# Designing a nanobody against a Paenibacillus SPASM domain protein

The target is a 4Fe4S-binding SPASM domain-containing protein from Paenibacillus, or possibly one domain of it: MREVRHINLSDPDGQVYCCLRNRVVKLDDEQKQAFCSGCRMYAGEASGKGVECVWEDLRPVSDPHVVRDPYAELTSNQKRQIWPTDHLSTCMVFGG

The starting nanobody is: QVQLVESGGGLVQAGGSLRLSCAASGFTVSKNDMHWYRQAPGKEREWVAAILGTSGRTHYADSVKGRFTISRDNAKNTVYLQMNSLKPEDTAVYYCNVERLESYGELVDYWGQGTQVTVSA

Modelled complex:
Amino acid sequence: MREVRHINLSDPDGQVYCCLRNRVVKLDDEQKQAFCSGCRMYAGEASGKGVECVWEDLRPVSDPHVVRDPYAELTSNQKRQIWPTDHLSTCMVFGG
Amino acid sequence: QVQLVESGGGLVQAGGSLRLSCAASGFTVSKNDMHWYRQAPGKEREWVAAILGTSGRTHYADSVKGRFTISRDNAKNTVYLQMNSLKPEDTAVYYCNVERLESYGELVDYWGQGTQVTVSA
């Protein structure tokens, strides 16, 4: 098992690569609330300039793996398989 | 209410060109990030190109860079994908996509029905 710390930096348009969704997303409040906060792979903010995510990456990448171009990351990782139901707790209850 | 309708697909020989259109209604194309995806038989859907709403900046998958061009006509509320130097591996159903922030903060993904592109050797 090869867990890699991914430092997903925001691009000039505020976008990051999201492994859970396998797409480039705006790192806005909606993305954070709907996906990042319940994501088992989420490991915190990247000094206010992105997000850190830990997941098993079978590509020959360094650890940490720094992502500066989210579309390049998407392209290199498009054919991997991640099942969002294995990594997302979207039903975290915030009743209290 | 939000609708995306792709057109322009067809059969073309390798080396040929096609121009796909995505007519959008229910939202303003120039205020949203628009994407093209494609899905070949037996494969996962893969991202092809993006044009960002406000900035107009474009991005392309490595496999199509230099051959495909995404553009938009804001007066027609339409996104285009100009595909040149087509290869058999470009054969797929091509989809237009937008993710929109709707009422109550909900992120909703919208997809068109797709248009078939077939590139013969």

Where do the two meet? The site spans the target's loop residues Asp13 and Gln78, strand residues Gln15, Arg23 and Lys26, and helical residues including Arg21, Glu30, Tyr71 and Leu74. The nanobody approaches with its three binding loops, CDR1 to CDR3, and part of its framework.

Every structure and effect here comes from a predictive model, with no binding measurements behind it. Numbering is sequential along each chain and follows no antibody scheme. Each trial mutates the incumbent, the best nanobody so far, and is compared with it. Residues belong to the nanobody unless identified as the target's.

## Trial 1: Arg57Ser

What happens when Arg57Ser shortens a CDR2 side chain? Predicted affinity decreases sharply. Arg57 forms a salt bridge with target Asp13, whereas the serine variant cannot be placed reliably on the target. Serine has neither the charge nor the reach of arginine, which probably explains the loss.

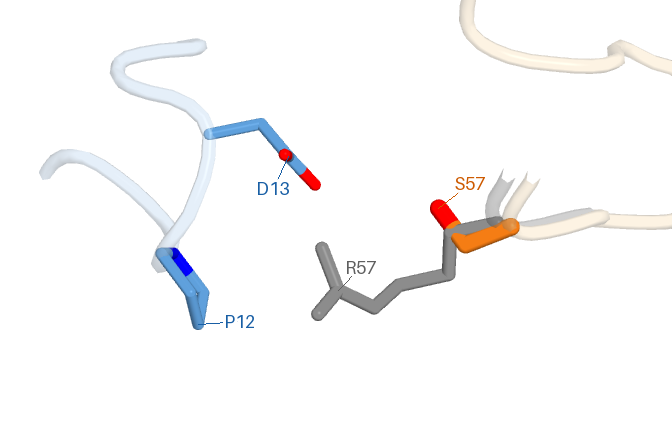
Arg57Ser overlaid on the earlier pose, with the old side chain in gray, the new one in orange, and target Pro12 and Asp13 in blue. Only one of the repeated predictions is pictured each time, with dashes for its possible hydrogen bonds; the text goes by what most predictions agree on, which may be fewer bonds.

## Trial 2: Glu99Asn + Gly105Ala

How does CDR3 take Glu99Asn + Gly105Ala? The predicted effect is strongly negative. Glu99 makes a salt bridge with target Arg21, and Gly105 only grazes target Glu30. The variant has no dependable binding geometry. Losing the charge pair is a plausible cause, though the alanine may contribute.

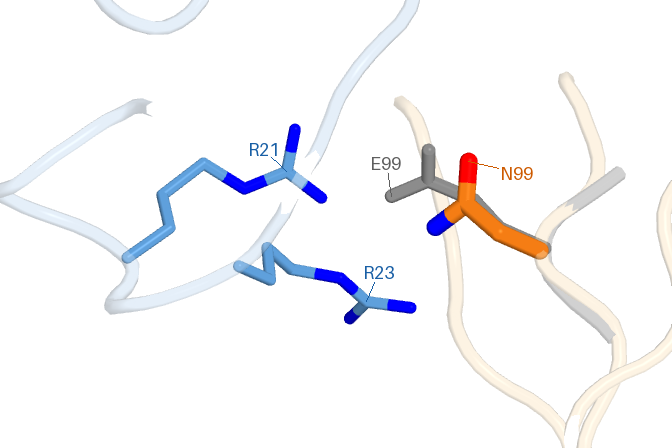
Glu99Asn overlaid on the earlier pose, beside target Arg21 and Arg23.

## Trial 3: Asn97Ser + Leu101Phe

What about Asn97Ser + Leu101Phe, in the same loop? This pair underperforms badly in silico. Asn97 has no consistent partner in the incumbent, while Leu101 rests against target Glu30. The mutated complex is too uncertain to show which change is responsible.

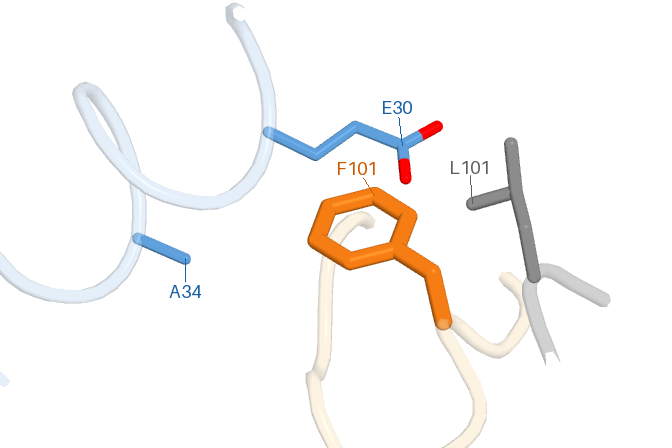
Leu101Phe near target Glu30 and Ala34.

## Trial 4: Ser55Tyr + Leu101His

Where does Ser55Tyr + Leu101His leave us? Predicted affinity is about unchanged, so the starting design stays. In CDR2, Ser55 hydrogen-bonds to target Asp13, which tyrosine merely brushes. His101 keeps the packing against target Glu30 and adds a hydrogen bond to target Asp28. A loss and a gain may be cancelling.

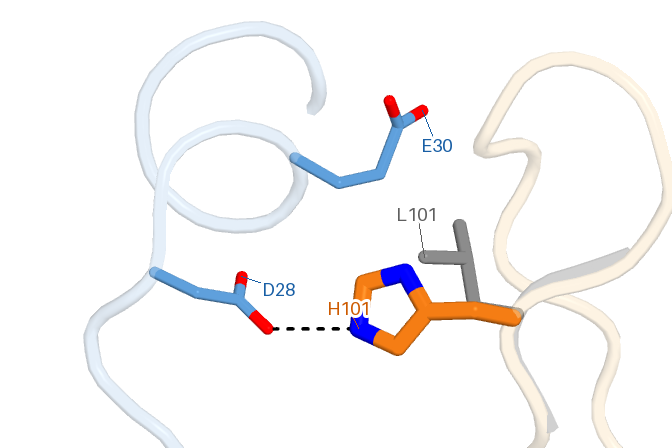
Leu101His with target Asp28 and Glu30.

## Trial 5: Asp109Asn

What if Asp109Asn removes a CDR3 charge while keeping the shape? The mutation is expected to hurt. The salt bridge to target Arg23 becomes a hydrogen bond, so the amide seems to give up charge attraction with little in return.

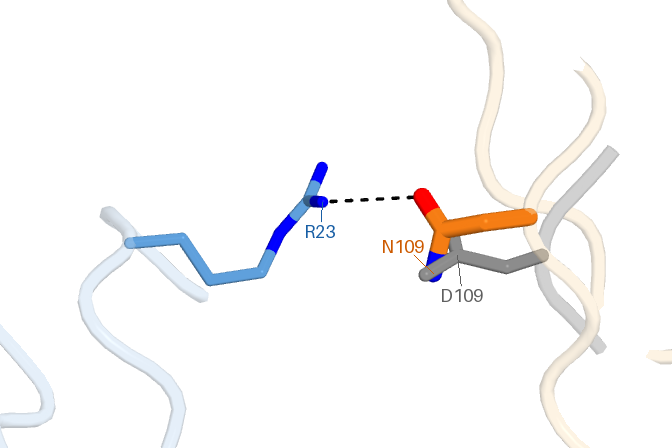
Asp109Asn beside target Arg23.

## Trial 6: Leu101Pro + Gly105Tyr

How does Leu101Pro + Gly105Tyr fare? It is computed to be highly unfavorable. Leu101 leans on target Glu30 and Gly105 lies at its edge, but the variant finds no convincing fit. Adding proline and removing glycine both restrict a backbone, so CDR3 may change shape.

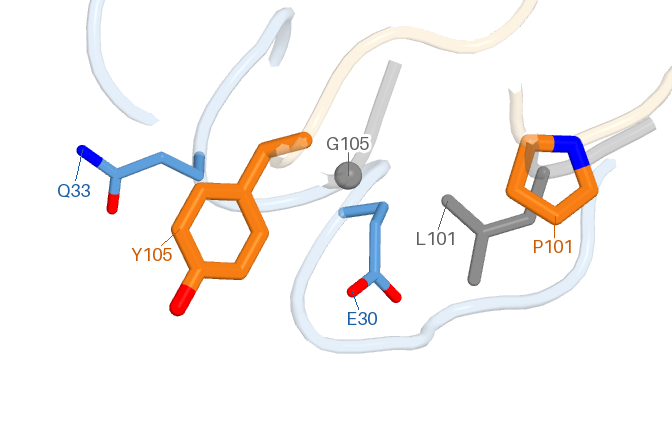
Leu101Pro + Gly105Tyr overlaid on the earlier pose, near target Glu30 and Gln33.

## Trial 7: His59Val + Leu107Ala + Asp109Phe

What follows when His59Val + Leu107Ala + Asp109Phe alters CDR2 and CDR3 together? Predicted affinity decreases steeply. His59 and Leu107 lie against target Tyr71 and Glu30 respectively, and Asp109 pairs with target Arg23. With all of them replaced, no trustworthy arrangement emerges, and the blame cannot be divided.

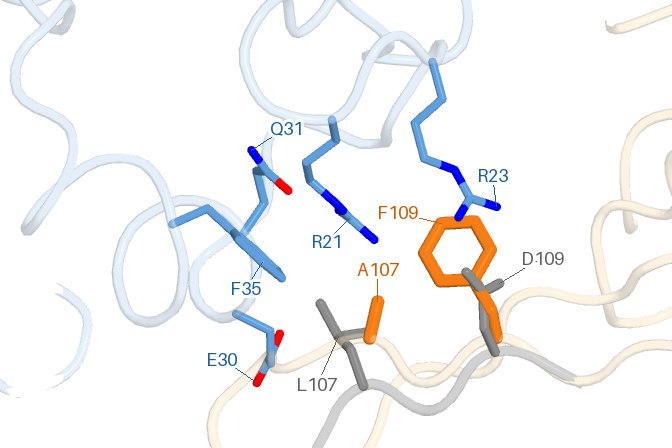
Leu107Ala + Asp109Phe overlaid on the earlier pose, among target Arg21, Arg23, Glu30, Gln31 and Phe35.

## Trial 8: Asn97Asp + Glu99Asn

Does it matter if Asn97Asp + Glu99Asn moves a negative charge along CDR3? The move is expected to hurt greatly. Net charge is preserved, but the glutamate that pairs with target Arg21 is gone and the nanobody's placement becomes uncertain. The position of the charge apparently matters.

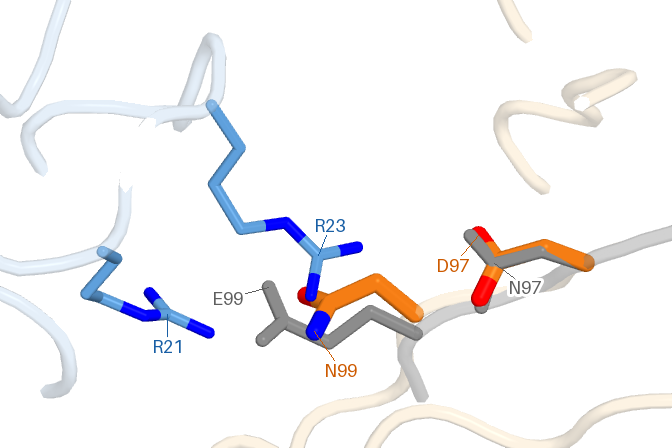
Asn97Asp + Glu99Asn overlaid on the earlier pose, facing target Arg21 and Arg23.

## Trial 9: Leu101Asn

What does Leu101Asn do on its own? Predicted affinity increases, and this variant becomes the incumbent. Asparagine keeps leucine's packing against target Glu30 and adds a hydrogen bond to it. A small hydrogen-bond donor plausibly suits an acidic neighbor better than a hydrocarbon does.

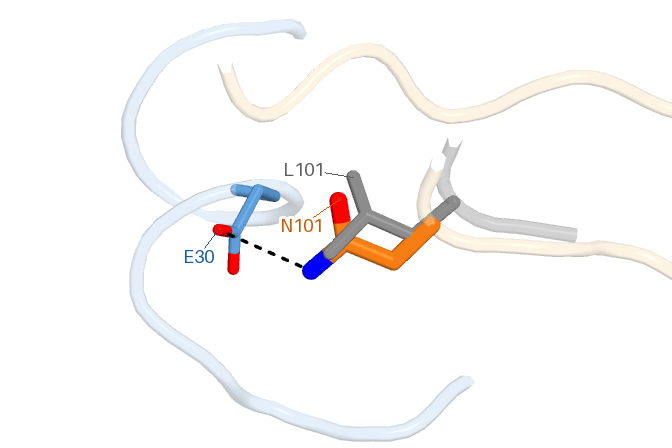
Leu101Asn beside target Glu30.

## Trial 10: Asp33Glu

What comes of lengthening a CDR1 acid with Asp33Glu? The predicted effect is large and negative. Asp33 forms a salt bridge with target Lys26. Glutamate carries the same charge, yet the model cannot settle on a complex, suggesting that this spot is sensitive to side-chain length.

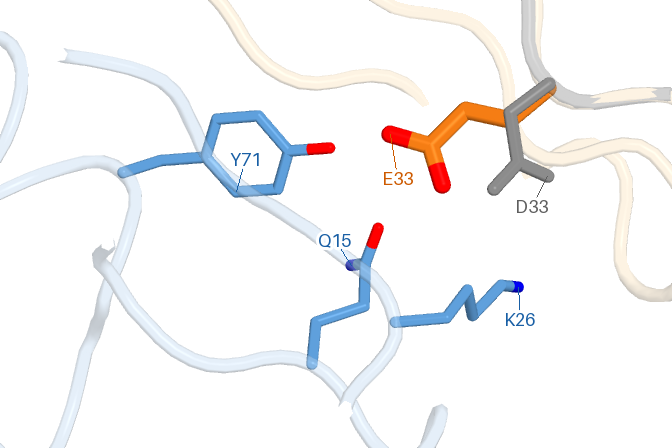
Asp33Glu overlaid on the earlier pose, with target Gln15, Lys26 and Tyr71.

## Trial 11: His59Met + Leu107Asn

How does His59Met + Leu107Asn compare? It underperforms the incumbent by a wide margin in silico. His59 sits against target Tyr71, and Leu107 now nestles among target Glu30, Gln31 and Phe35. Either patch could be disturbed, but the variant's geometry is too doubtful to say.

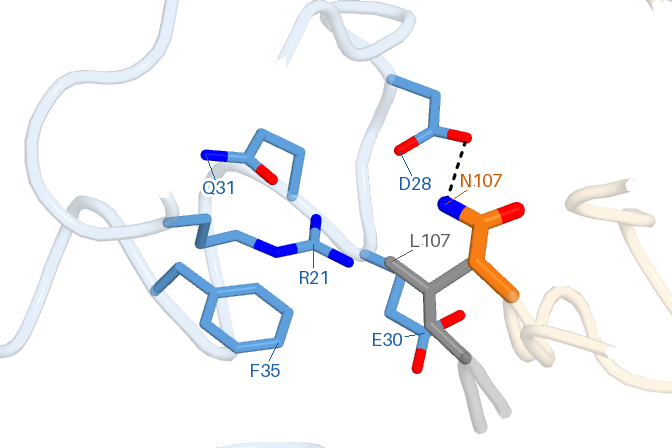
Leu107Asn among target Arg21, Asp28, Glu30, Gln31 and Phe35.

## Trial 12: Leu52Asn + Asp109Leu

What if Leu52Asn + Asp109Leu takes a leucine from CDR2 and adds one to CDR3? The pair is computed to be favorable, and both mutations join Leu101Asn in the incumbent. Asn52 still contacts target Asp13 and turns simple packing against target Gln15 into a hydrogen bond. Leu109 lies against target Arg23 in place of the salt bridge.

Given trial 5, that is instructive: the charge at 109 is dispensable here. Leucine may offer packing that asparagine cannot, or Asn52 may cover the loss.

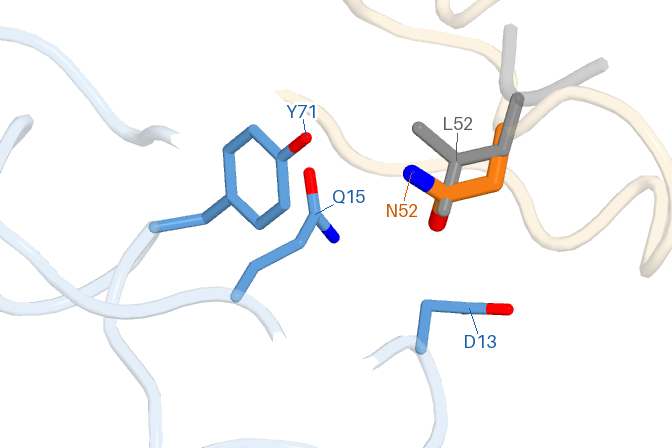
Leu52Asn with target Asp13, Gln15 and Tyr71.

## Trial 13: Leu107Asn

And Leu107Asn by itself? Predicted affinity decreases. Asparagine stays against target Glu30 and hydrogen-bonds to target Asp28, but gives up leucine's packing with target Gln31 and Phe35. Asn101 also loses its hold on target Glu30. Elsewhere, Asp33, Asn52 and Glu99 gain polar contacts with target Gln15, Tyr71 and Arg23 respectively. These additions apparently do not repay what is lost around the target helix.

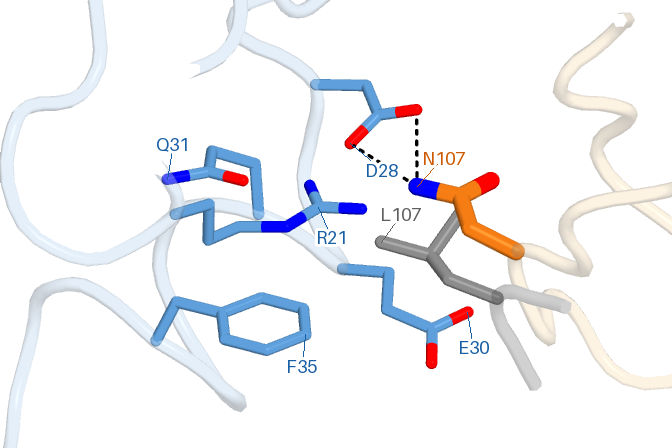
Leu107Asn near target Asp28, Glu30, Gln31 and Phe35.

## Trial 14: His35Glu + Arg57Tyr + Leu107Thr

What should we expect from His35Glu + Arg57Tyr + Leu107Thr? The predicted effect is heavily negative. In CDR1, His35 scarcely reaches target Arg23 and Tyr71, whereas Glu35 forms a salt bridge with that arginine. Glu99 gains one with it too, and Asn52 hydrogen-bonds to target Tyr71.

Against this, Tyr57 forfeits the salt bridge to target Asp13, Thr107 loses target Gln31 and Phe35, and Asn97 drops a hydrogen bond that it now makes to target Arg23 in the incumbent. Trials 1 and 13 make positions 57 and 107 likely culprits.

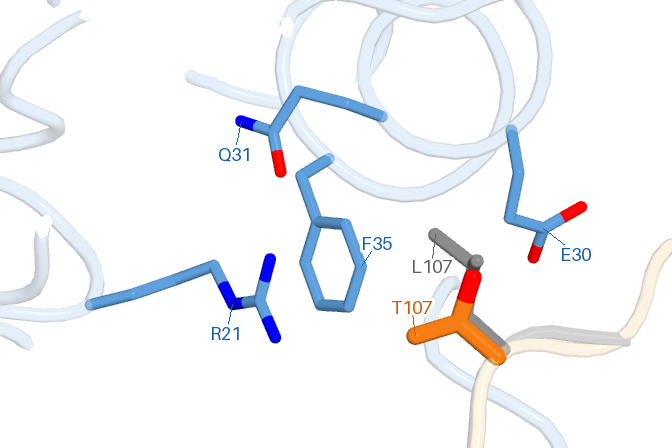
Leu107Thr with target Arg21, Glu30, Gln31 and Phe35.

## Trial 15: Asn97Val

How does the incumbent respond to Asn97Val? The mutation is computed to be very unfavorable. Valine's side chain cannot reproduce the hydrogen bond to target Arg23, and no reliable complex results. Since earlier pairs that replace Asn97 also fare poorly, before that bond appears, the asparagine may additionally support the loop's shape.

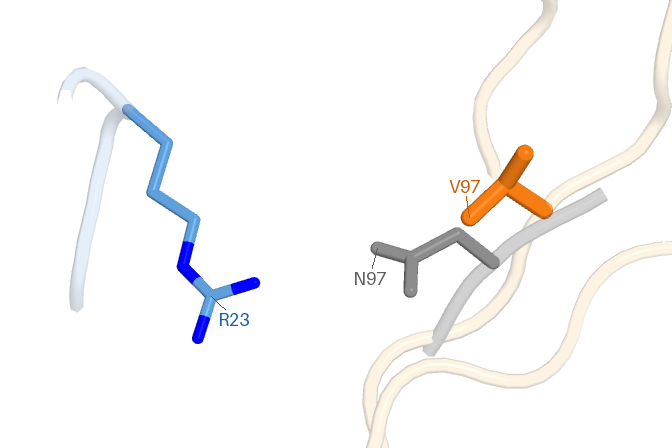
Asn97Val beside target Arg23.

## Trial 16: Val98Ile + Tyr104Phe + Gly105Pro

What does Val98Ile + Tyr104Phe + Gly105Pro do to CDR3? It outperforms the incumbent in silico, and all three mutations are kept. Tyr104 has no lasting contact, but Phe104 lies across target Asp29, Glu30 and Gln33. Where glycine skims target Glu30, Pro105 rests on target Gln33. Position 98 hardly touches target Arg23 either way. Broader coverage of the helix, perhaps from a stiffer loop, is a reasonable explanation, though no mutation is isolated.

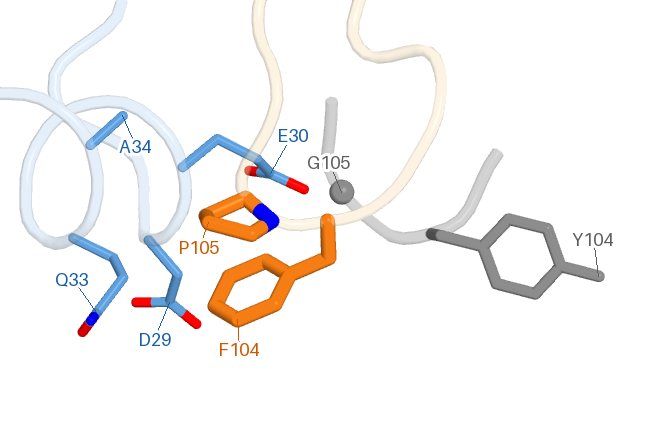
Tyr104Phe + Gly105Pro with target Asp29, Glu30, Gln33 and Ala34.

## Trial 17: Ser55Tyr

What does Ser55Tyr do without a partner? It is expected to hurt. Serine's hydrogen bond to target Asp13 again gives way to a glancing contact, although Asn52 gains a hydrogen bond to target Tyr71. Tyrosine probably holds its hydroxyl too far out, a cost that His101 may mask in trial 4.

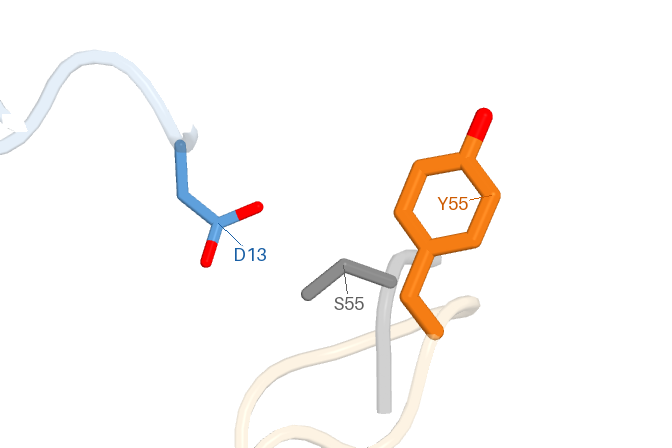
Ser55Tyr beside target Asp13.

## Trial 18: Arg57Phe + Asn101Lys + Pro105Lys

What if Arg57Phe + Asn101Lys + Pro105Lys shifts positive charge from CDR2 to CDR3? Predicted affinity decreases greatly. Lys101 exchanges a hydrogen bond for a salt bridge with target Glu30, and Lys105 stays against target Gln33. However, Phe57 cannot pair with target Asp13, Phe104 leaves target Asp29 and Glu30, and Leu107 leaves target Gln31. Losing Arg57 could be enough, with poorer CDR3 packing perhaps adding to the cost.

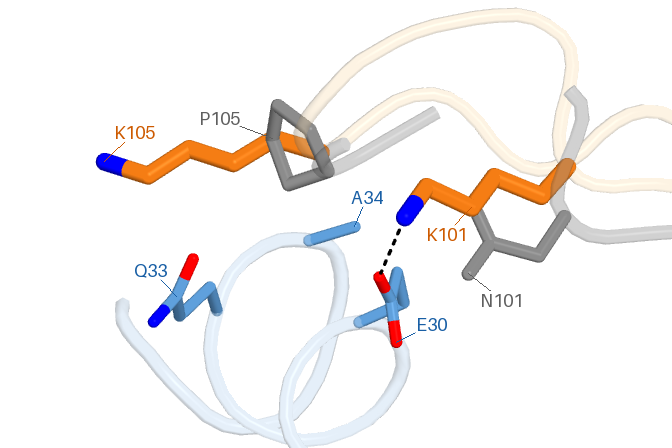
Asn101Lys + Pro105Lys near target Glu30, Gln33 and Ala34.

## Trial 19: Ile98Val + Glu102Lys + Ser103His

Which way does Ile98Val + Glu102Lys + Ser103His go? The predicted effect is roughly neutral, and the incumbent stays. Positions 102 and 103 have no regular target partner before or after, and position 98 remains at the fringe of target Arg23. This hints that the gain in trial 16 comes mainly from positions 104 and 105.

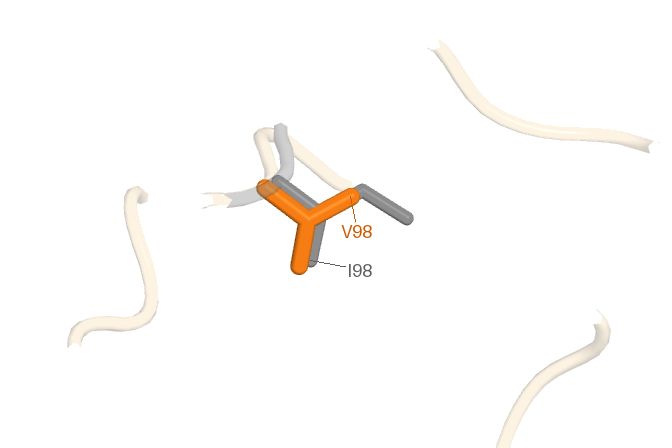
Ile98Val, with no target residue near enough to draw.

## Leu52Asn + Val98Ile + Leu101Asn + Tyr104Phe + Gly105Pro + Asp109Leu

The best design overall carries the mutations of trials 9, 12 and 16: QVQLVESGGGLVQAGGSLRLSCAASGFTVSKNDMHWYRQAPGKEREWVAAINGTSGRTHYADSVKGRFTISRDNAKNTVYLQMNSLKPEDTAVYYCNIERNESFPELVLYWGQGTQVTVSA

It far outperforms the starting nanobody in silico, and its interface is predicted with moderate confidence.

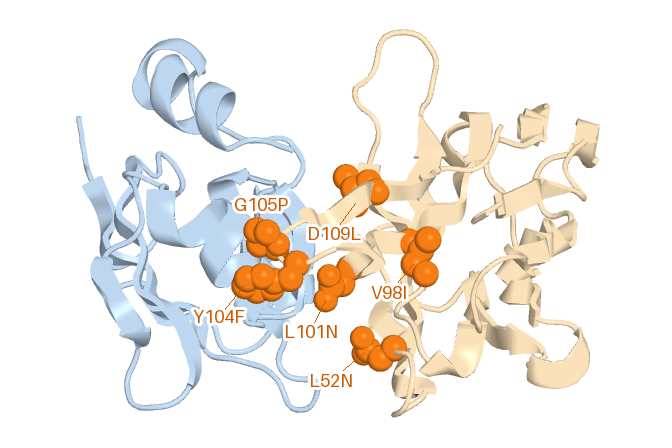
The whole final complex, with the target in pale blue, the nanobody in pale orange, and side chains that differ from the start as orange spheres.

So what does this target want from a binder? Around target Asp13 and Gln15, the predictions favor a long positive side chain at 57, a small hydroxyl at 55 and, less certainly, an amide at 52. Facing the target's basic residues, they favor the short acid Asp33 for target Lys26, Glu99 for target Arg21 and Asn97 for target Arg23, against which Leu109 can also pack.

Along the helix bearing target Glu30, they favor a hydrogen-bond donor at 101, a leucine at 107, and the Phe104 and Pro105 pair. Ala50, His59 and framework Trp47 cover target Tyr71, although none is tested alone.

The predictions argue against replacing Arg57 or Asn97, lengthening Asp33, putting a bulky ring at 55 or making 107 polar. They also warn against judging a mutation by its new salt bridges and hydrogen bonds without checking which contacts it displaces.